Designing a nanobody against a molluscan NTF2-related export protein

The target was an NTF2-related export protein from Mollusca: MPPTEDLAAKIDQASEAGEQFAKLYYETFDKKRHMLNKLYLDSATMVWNGNGVSGLESIQKYLEGLPVTEHRMESLDCQPISDKVSGGQFSIIVKTYGTVKYQNRKAKTFHQNFMLTSQNNVWKVVSDSFRFQD

The starting nanobody, numbered sequentially rather than by an antibody scheme, was: QLQLVETGGGLVKPGGSLRLSCVVSGFKFRKQALAWVRQAPGKELEWVSSISVYTGNPYYEDSVKGRFTISTDNAKNTLYLQMSSLKPEDTAVYYCARIEQFFGEPYYWGQGTQVTVSS

Predicted complex (target, then binder):
Amino acid sequence: MPPTEDLAAKIDQASEAGEQFAKLYYETFDKKRHMLNKLYLDSATMVWNGNGVSGLESIQKYLEGLPVTEHRMESLDCQPISDKVSGGQFSIIVKTYGTVKYQNRKAKTFHQNFMLTSQNNVWKVVSDSFRFQD
Amino acid sequence: QLQLVETGGGLVKPGGSLRLSCVVSGFKFRKQALAWVRQAPGKELEWVSSISVYTGNPYYEDSVKGRFTISTDNAKNTLYLQMSSLKPEDTAVYYCARIEQFFGEPYYWGQGTQVTVSS
């Protein structure tokens, strides 16, 4: 089905928001990790390399407990979620692929998937799934 | 160079109306979340209203809902705030701001325009 004008605008916004989000997310993770939790909804969920974490306080504790990191994002895919699936909220999927170097370790390949939703013109993470790729 | 230039402020009696304008240059207007924020004397900066230029979705602080209308004119790269039923407590310097769309904080704003509501 060809996109309508409204759908085309949503696709463009998803691509731009997704790109800006990914850059900000990893910069915040690497350099301002104490602020990273502010990118998540209070009710967000995370699966980090198979370890499930639910709720903002638990996510903050988990992420702040990780070693110092240097992420390099190598590829990114963004797409809007259909209104029929999202229940009418503007939501997007952001998929990233890249490498992360822990301070005293060799770089590891990772992939990460985010679901973002827009509330009051501000994007927040609903769900997050990170995994090392070997 | 990013510039945000606010105009349209002035002195108005309670119950009156004003339209604020903000001309935006130096970035892609249609791809932004923009806001009006205000600061009354001796008070902290207060968020008033925001809009996604892409989707047109407006949001309002509760105390202005139903009285203020935020809008854009994409051809003129201009953000507007139509204010009606003005009250003395609306007295403030009003700033047009670019909203960081992930942390939700205003991070770039103009010089402001004074709105004074008094008898």
């Amino acid at each position: 089905m060809p996109p309508t004008e409204d759908l085309a605008a949503k696709i463009d916004q998803a691509s731009e928001a997704g790109e800006q989000f990914a850059k900000l997310y990893y910069e915040t993770f690497d350099k301002k990790r104490h602020m990273l939790n502010k990118l998540y909804l209070d009710s967000a969920t995370m699966v980090w390399n198979g370890n499930g974490v639910s709720g903002l306080e638990s996510i903050q504790k988990y992420l702040e407990g990780l070693p110092v990191t240097e992420h390099r994002m190598e590829s990114l895919d963004c797409q809007p979620i259909s209104d029929k699936v999202s229940g009418g909220q503007f939501s997007i999927i952001v998929k990233t692929y890249g490498t992360v170097k822990y301070q005293n370790r060799k770089a590891k390949t990772f992939h990460q998937n985010f679901m973002l939703t827009s509330q009051n013109n501000v994007w927040k993470v609903v769900s997050d799934s990170f995994r090392f790729q070997d | 160079q990013l510039q945000l230039v606010e105009t349209g402020g002035g002195l108005v009696k309670p119950g009156g109306s004003l339209r604020l304008s903000c001309v935006v240059s130096g970035f892609k207007f249609r791809k932004q979340a923009l806001a009006w924020v205000r600061q009354a004397p001796g008070k902290e900066l207060e968020w008033v209203s925001s809009i996604s230029v892409y989707t047109g979705n407006p949001y309002y602080e509760d105390s202005v809902k139903g009285r203020f209308t935020i809008s854009t004119d994409n051809a003129k790269n201009t953000l507007y705030l139509q204010m009606s039923s003005l009250k003395p407590e609306d007295t403030a310097v009003y700033y047009c701001a670019r909203i960081e769309q992930f942390f939700g904080e205003p991070y770039y704003w103009g010089q402001g325009t004074q709105v004074t509501v008094s008898s």

All structures and outcomes here were computed, not measured, so every effect on binding is a prediction.

The first variant carried Y107→L in the binder's CDR3, and relative to the starting design, predicted binding was about unchanged. An aromatic side chain became a smaller aliphatic one, but neither design could be placed reliably on the target, so no contacts explained the result. Y107 was retained.

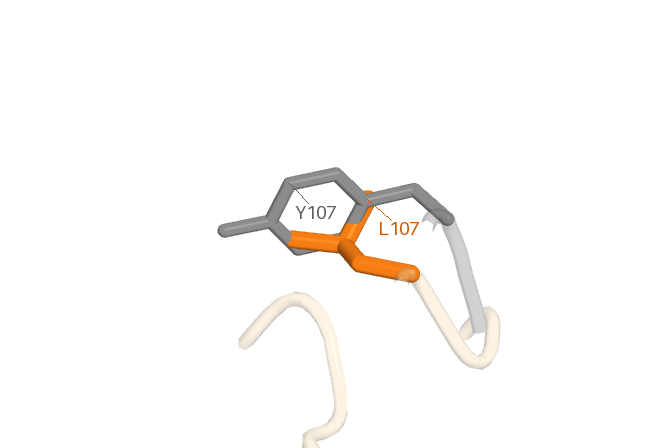
The site of Y107→L, with the old side chain gray and the new one orange; target residues, blue in close-ups, are too distant to appear here. Throughout, dashed lines are the polar contacts of just the one model drawn; the text goes by what most predictions agree on, which may be fewer bonds.

The combination Y54→R + Q101→T + F102→L, spanning CDR2 and CDR3, was predicted to reduce affinity. It removed two aromatic rings, added a positive charge and shortened a polar side chain. With no dependable model of the complex, the loss could not be traced to any one substitution, and all were dropped.

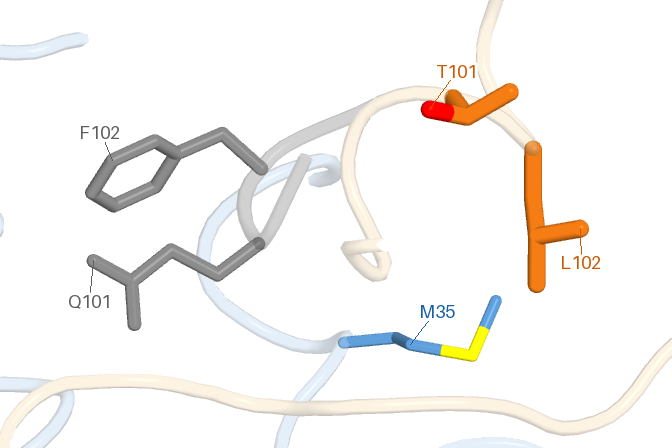
F102→L and Q101→T near target M35, with the old binder laid onto the new pose.

Put simply, K31→H + Y54→R + F102→N, one substitution in each CDR, was expected to make the binder stick less tightly. Again the rings at binder positions 54 and 102 were lost together, but the binding mode remained uncertain and the individual effects could not be separated. The starting design stayed in place.

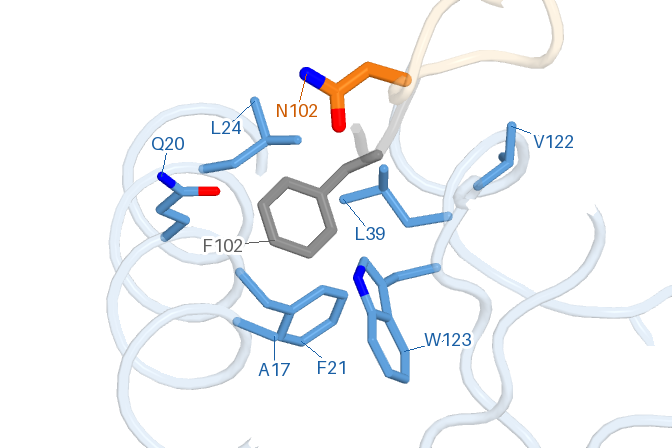
F102→N among target A17, Q20, F21, L24 and W123.

With F102→V alone, predicted binding deteriorated relative to the starting design. This isolated the CDR3 position and suggested that a small branched side chain could not replace the phenyl ring, although there were still no trustworthy contacts to show why. F102 was kept.

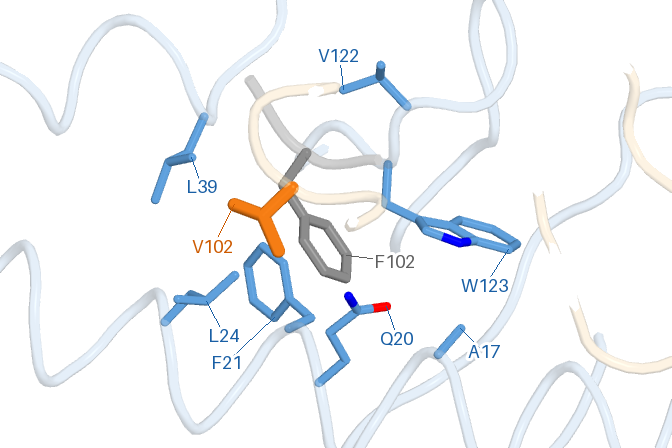
F102→V with target A17, Q20, F21, L24 and W123.

In CDR2, T55→V was an affinity-enhancing substitution in the models. The binder, previously without a settled position, now had one, with V55 resting against target Q13. Valine has nearly the shape of threonine but carries a methyl in place of the hydroxyl, so a nonpolar surface probably suited this spot on the target helix better. This variant became the best design so far.

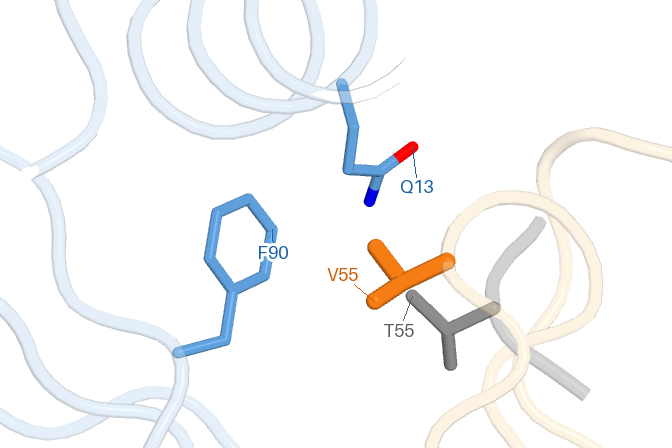
T55→V beside target Q13 and F90.

Made on that design, F103→Q in CDR3 was predicted to leave the binder sticking far less tightly. F103 had lain against target L24, M35, K38 and L39, a helical patch that is largely hydrophobic, counting the carbon stem of the lysine. The glutamine variant had no reliable placement, plausibly because an amide is costly to bury among such groups. It was set aside.

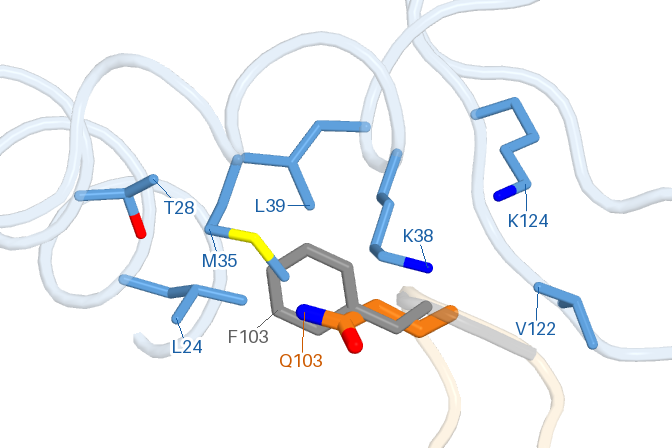
F103→Q with target L24, M35, K38 and L39.

For Y59→R in CDR2, computed binding weakened relative to the best design so far. The tyrosine had leaned on N120 in a target loop, whereas with arginine the arrangement of the complex became uncertain. A flat, neutral ring may have supported that loop better than a flexible, charged chain. Y59 stayed.

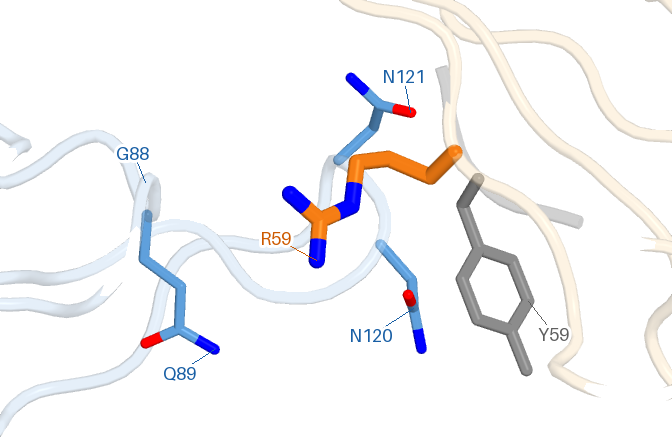
Y59→R near target G88, Q89, N120 and N121.

The CDR3 substitution F102→P brought a large reduction in predicted affinity. F102 had nestled among target Q20, F21, L24 and W123 and made a backbone hydrogen bond to target K124; with proline, no convincing complex formed. Proline removes the aromatic ring, restricts the backbone and lacks an amide hydrogen, so both packing and loop geometry may have suffered. It was not carried forward.

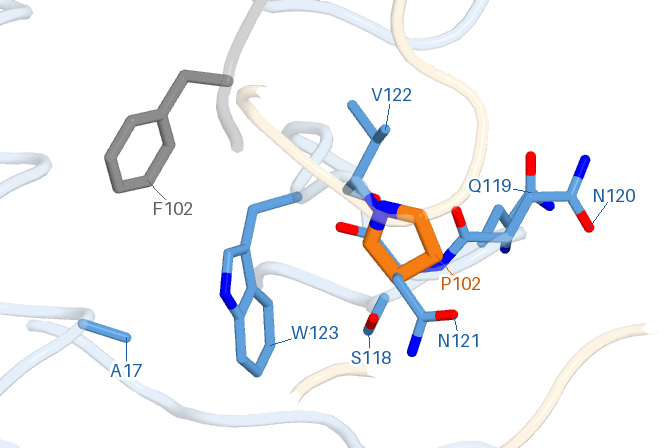
F102→P, with the variant laid onto the earlier design's pose, near target A17, N121, V122 and W123.

F102→Y was expected to make the binder hold the target less tightly. Only a hydroxyl was added, yet the well-defined seat among target Q20, F21, L24 and W123 gave way to an uncertain placement. Taken with valine and proline, this suggested a site that favored a full aromatic ring but had little tolerance for a polar tip. Phenylalanine remained.

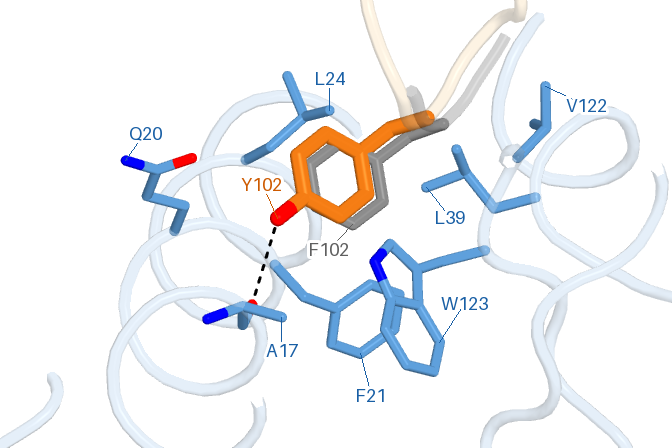
F102→Y among target A17, Q20, F21, L24 and W123.

With Y54→Q in CDR2, predicted binding persisted about unchanged. The tyrosine had hydrogen-bonded to target D12 and lain against D12 and Q13, while glutamine only grazed these residues and target A9. Elsewhere, binder S50 gained a hydrogen bond to the backbone of target N120, and binder V55 reached target A9 and K10. These gains may have offset the local loss. Y54 was retained.

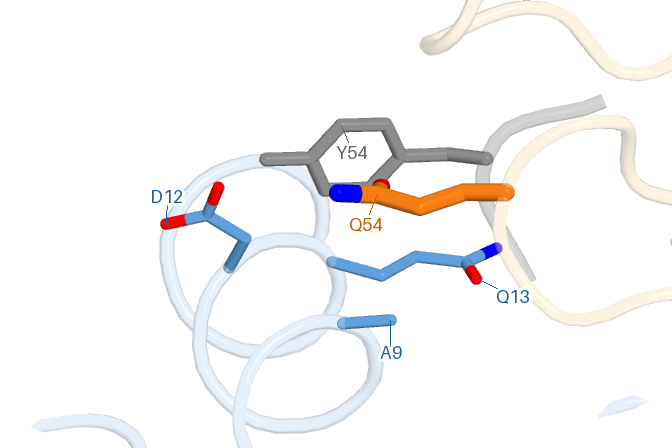
Y54→Q beside target A9, D12 and Q13.

In the modeled complex, F103→V was a roughly affinity-neutral substitution. Of the target residues that the CDR3 ring had covered, L24, M35, K38 and L39, valine kept only K38. Binder Y54 also gained a hydrogen bond to target W123 and lost its packing against target D12. Compared with the glutamine variant, this implied that nonpolar character mattered more than size at position 103. The best design so far kept F103.

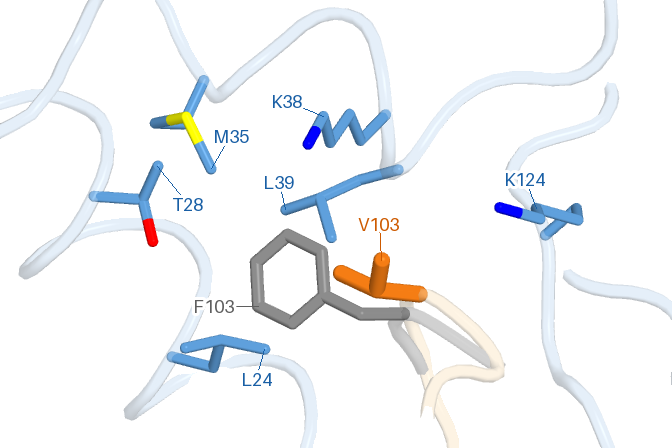
F103→V with target L24, M35, K38 and L39.

Put simply, Y54→M was predicted to make the binder stick far more tightly. Methionine gave up the hydrogen bond to target D12 but still fitted against D12 and Q13. Binder R30 gained a salt bridge with target D12, binder S50 a hydrogen bond to the backbone of target N120, and binder V55 contact with target A9. The latter two gains had also appeared with glutamine, so they were unlikely to be the whole explanation. More plausibly, the flexible methionine preserved packing on the helix while freeing the aspartate to pair with R30. M54 joined V55 in the best design so far.

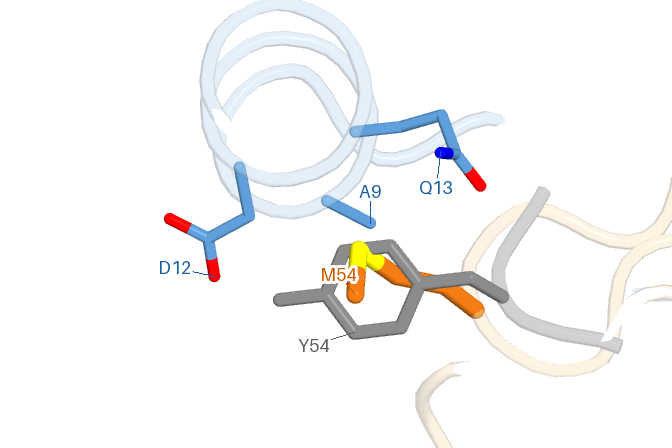
Y54→M beside target A9, D12 and Q13.

With I51→Y in CDR2, computed binding deteriorated sharply relative to that design. I51 had made a backbone hydrogen bond to target N121, which the tyrosine merely brushed. Nearby, binder S52 lost its hydrogen bond to target Q13, binder V55 left target A9, and binder M54 traded target D12 for E16. The bulky ring probably displaced the loop, showing how a side chain can matter even when its residue binds through the backbone. I51 was kept.

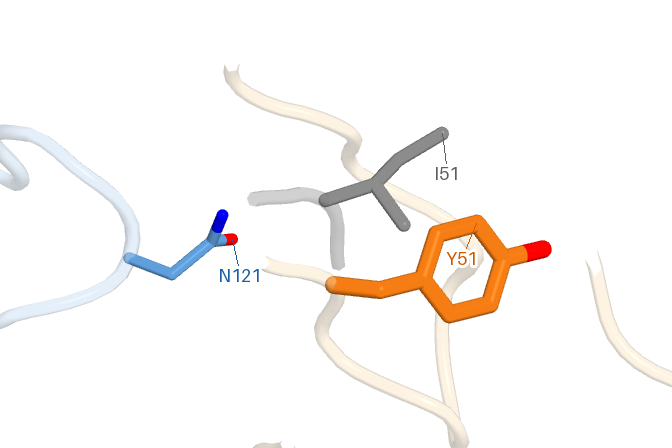
I51→Y near target N121.

M54→T was a strongly affinity-reducing substitution in the predictions. Where methionine had pressed against target D12 and Q13, threonine made only glancing contact with target A9 and Q13. Tyrosine, glutamine and methionine all extend farther, so the short, branched threonine may have lacked the reach to serve here. M54 stayed.

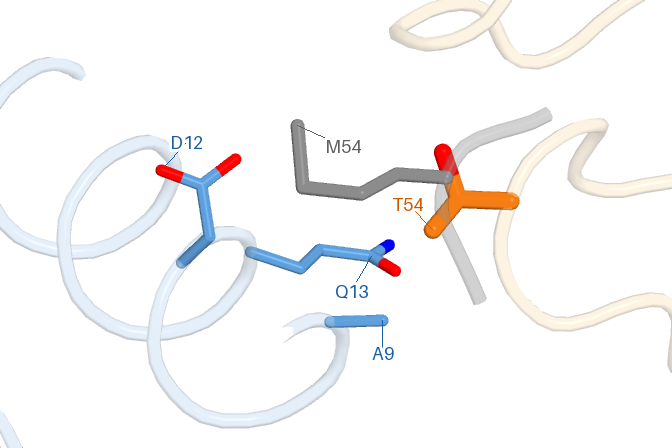
M54→T beside target A9, D12 and Q13.

Together, A33→V + S52→N + N57→I were expected to make the binder stick more tightly. In CDR1, V33 only skimmed target N121, as alanine had. In CDR2, N52 maintained the serine's hydrogen bond to target Q13, while I57 kept the backbone hydrogen bond to target N121 and added contact with target F90. Binder Q101 gained a hydrogen bond to target W123, and binder S50 lost its bond to the backbone of target N120. Isoleucine against an aromatic ring was a plausible source of the gain, but no variant tested it alone. All three substitutions were carried forward.

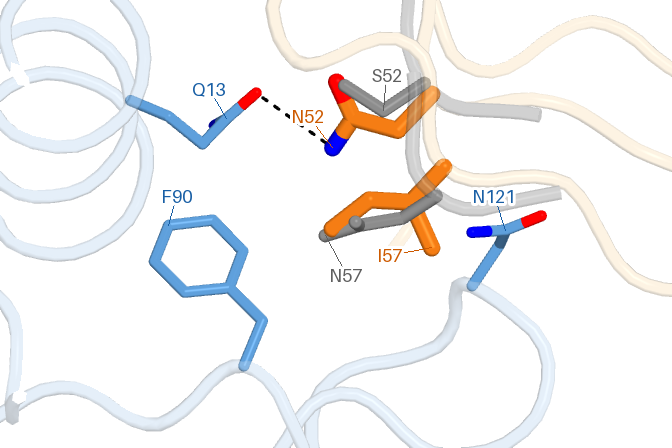
N57→I and S52→N with target Q13, F90 and N121.

For P58→T in CDR2, predicted binding stayed about level with the best design so far. Both residues lay at the fringe of target N121, and the backbone hydrogen bond to that residue passed from binder I51 to S50. The rigidity of proline therefore seemed dispensable, but threonine offered no clear advantage, and P58 remained.

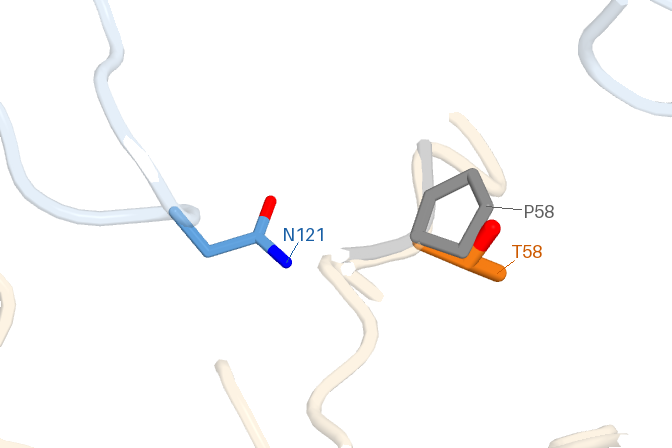
P58→T near target N121.

The best design overall carried A33→V + S52→N + Y54→M + T55→V + N57→I. It had a confidently modeled interface and was predicted to bind far better than the starting nanobody. Its sequence was: QLQLVETGGGLVKPGGSLRLSCVVSGFKFRKQVLAWVRQAPGKELEWVSSINVMVGIPYYEDSVKGRFTISTDNAKNTLYLQMSSLKPEDTAVYYCARIEQFFGEPYYWGQGTQVTVSS

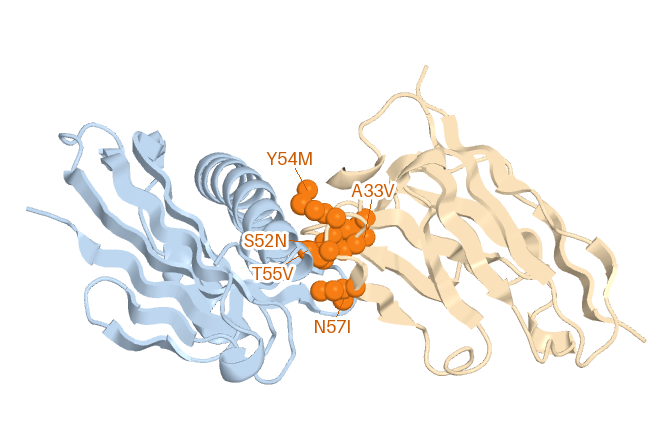
The whole final complex, with the target pale blue, the binder pale orange and the side chains that differ from the start as orange spheres.

The predictions favored a binder that brought nonpolar CDR3 side chains to the target's hydrophobic surface. Position 102 preferred phenylalanine, seated among target A17, Q20, F21, L24 and W123, with a backbone hydrogen bond to target K124. Position 103 accepted either phenylalanine, covering target L24, M35, K38 and L39, or the smaller valine. Beside them, binder Q101 hydrogen-bonded to target W123.

In CDR2, the models favored methionine at 54 against target D12 and Q13, valine at 55 against target A9, K10, Q13 and F90, and tyrosine at 59 against target N120. Isoleucine at 57, meeting target F90, was supported only as part of a combination. Polar contacts completed the interface: binder S50, I51 and I57 hydrogen-bonded to target N121 and binder N52 to target Q13, while the positive R30 and K31 of CDR1 paired with target D12 and E16, respectively.

The predictions argued against valine, tyrosine and especially proline at binder position 102, a polar glutamine at 103, a short threonine at 54, a return to threonine at 55, a bulky tyrosine at 51 and a charged arginine at 59.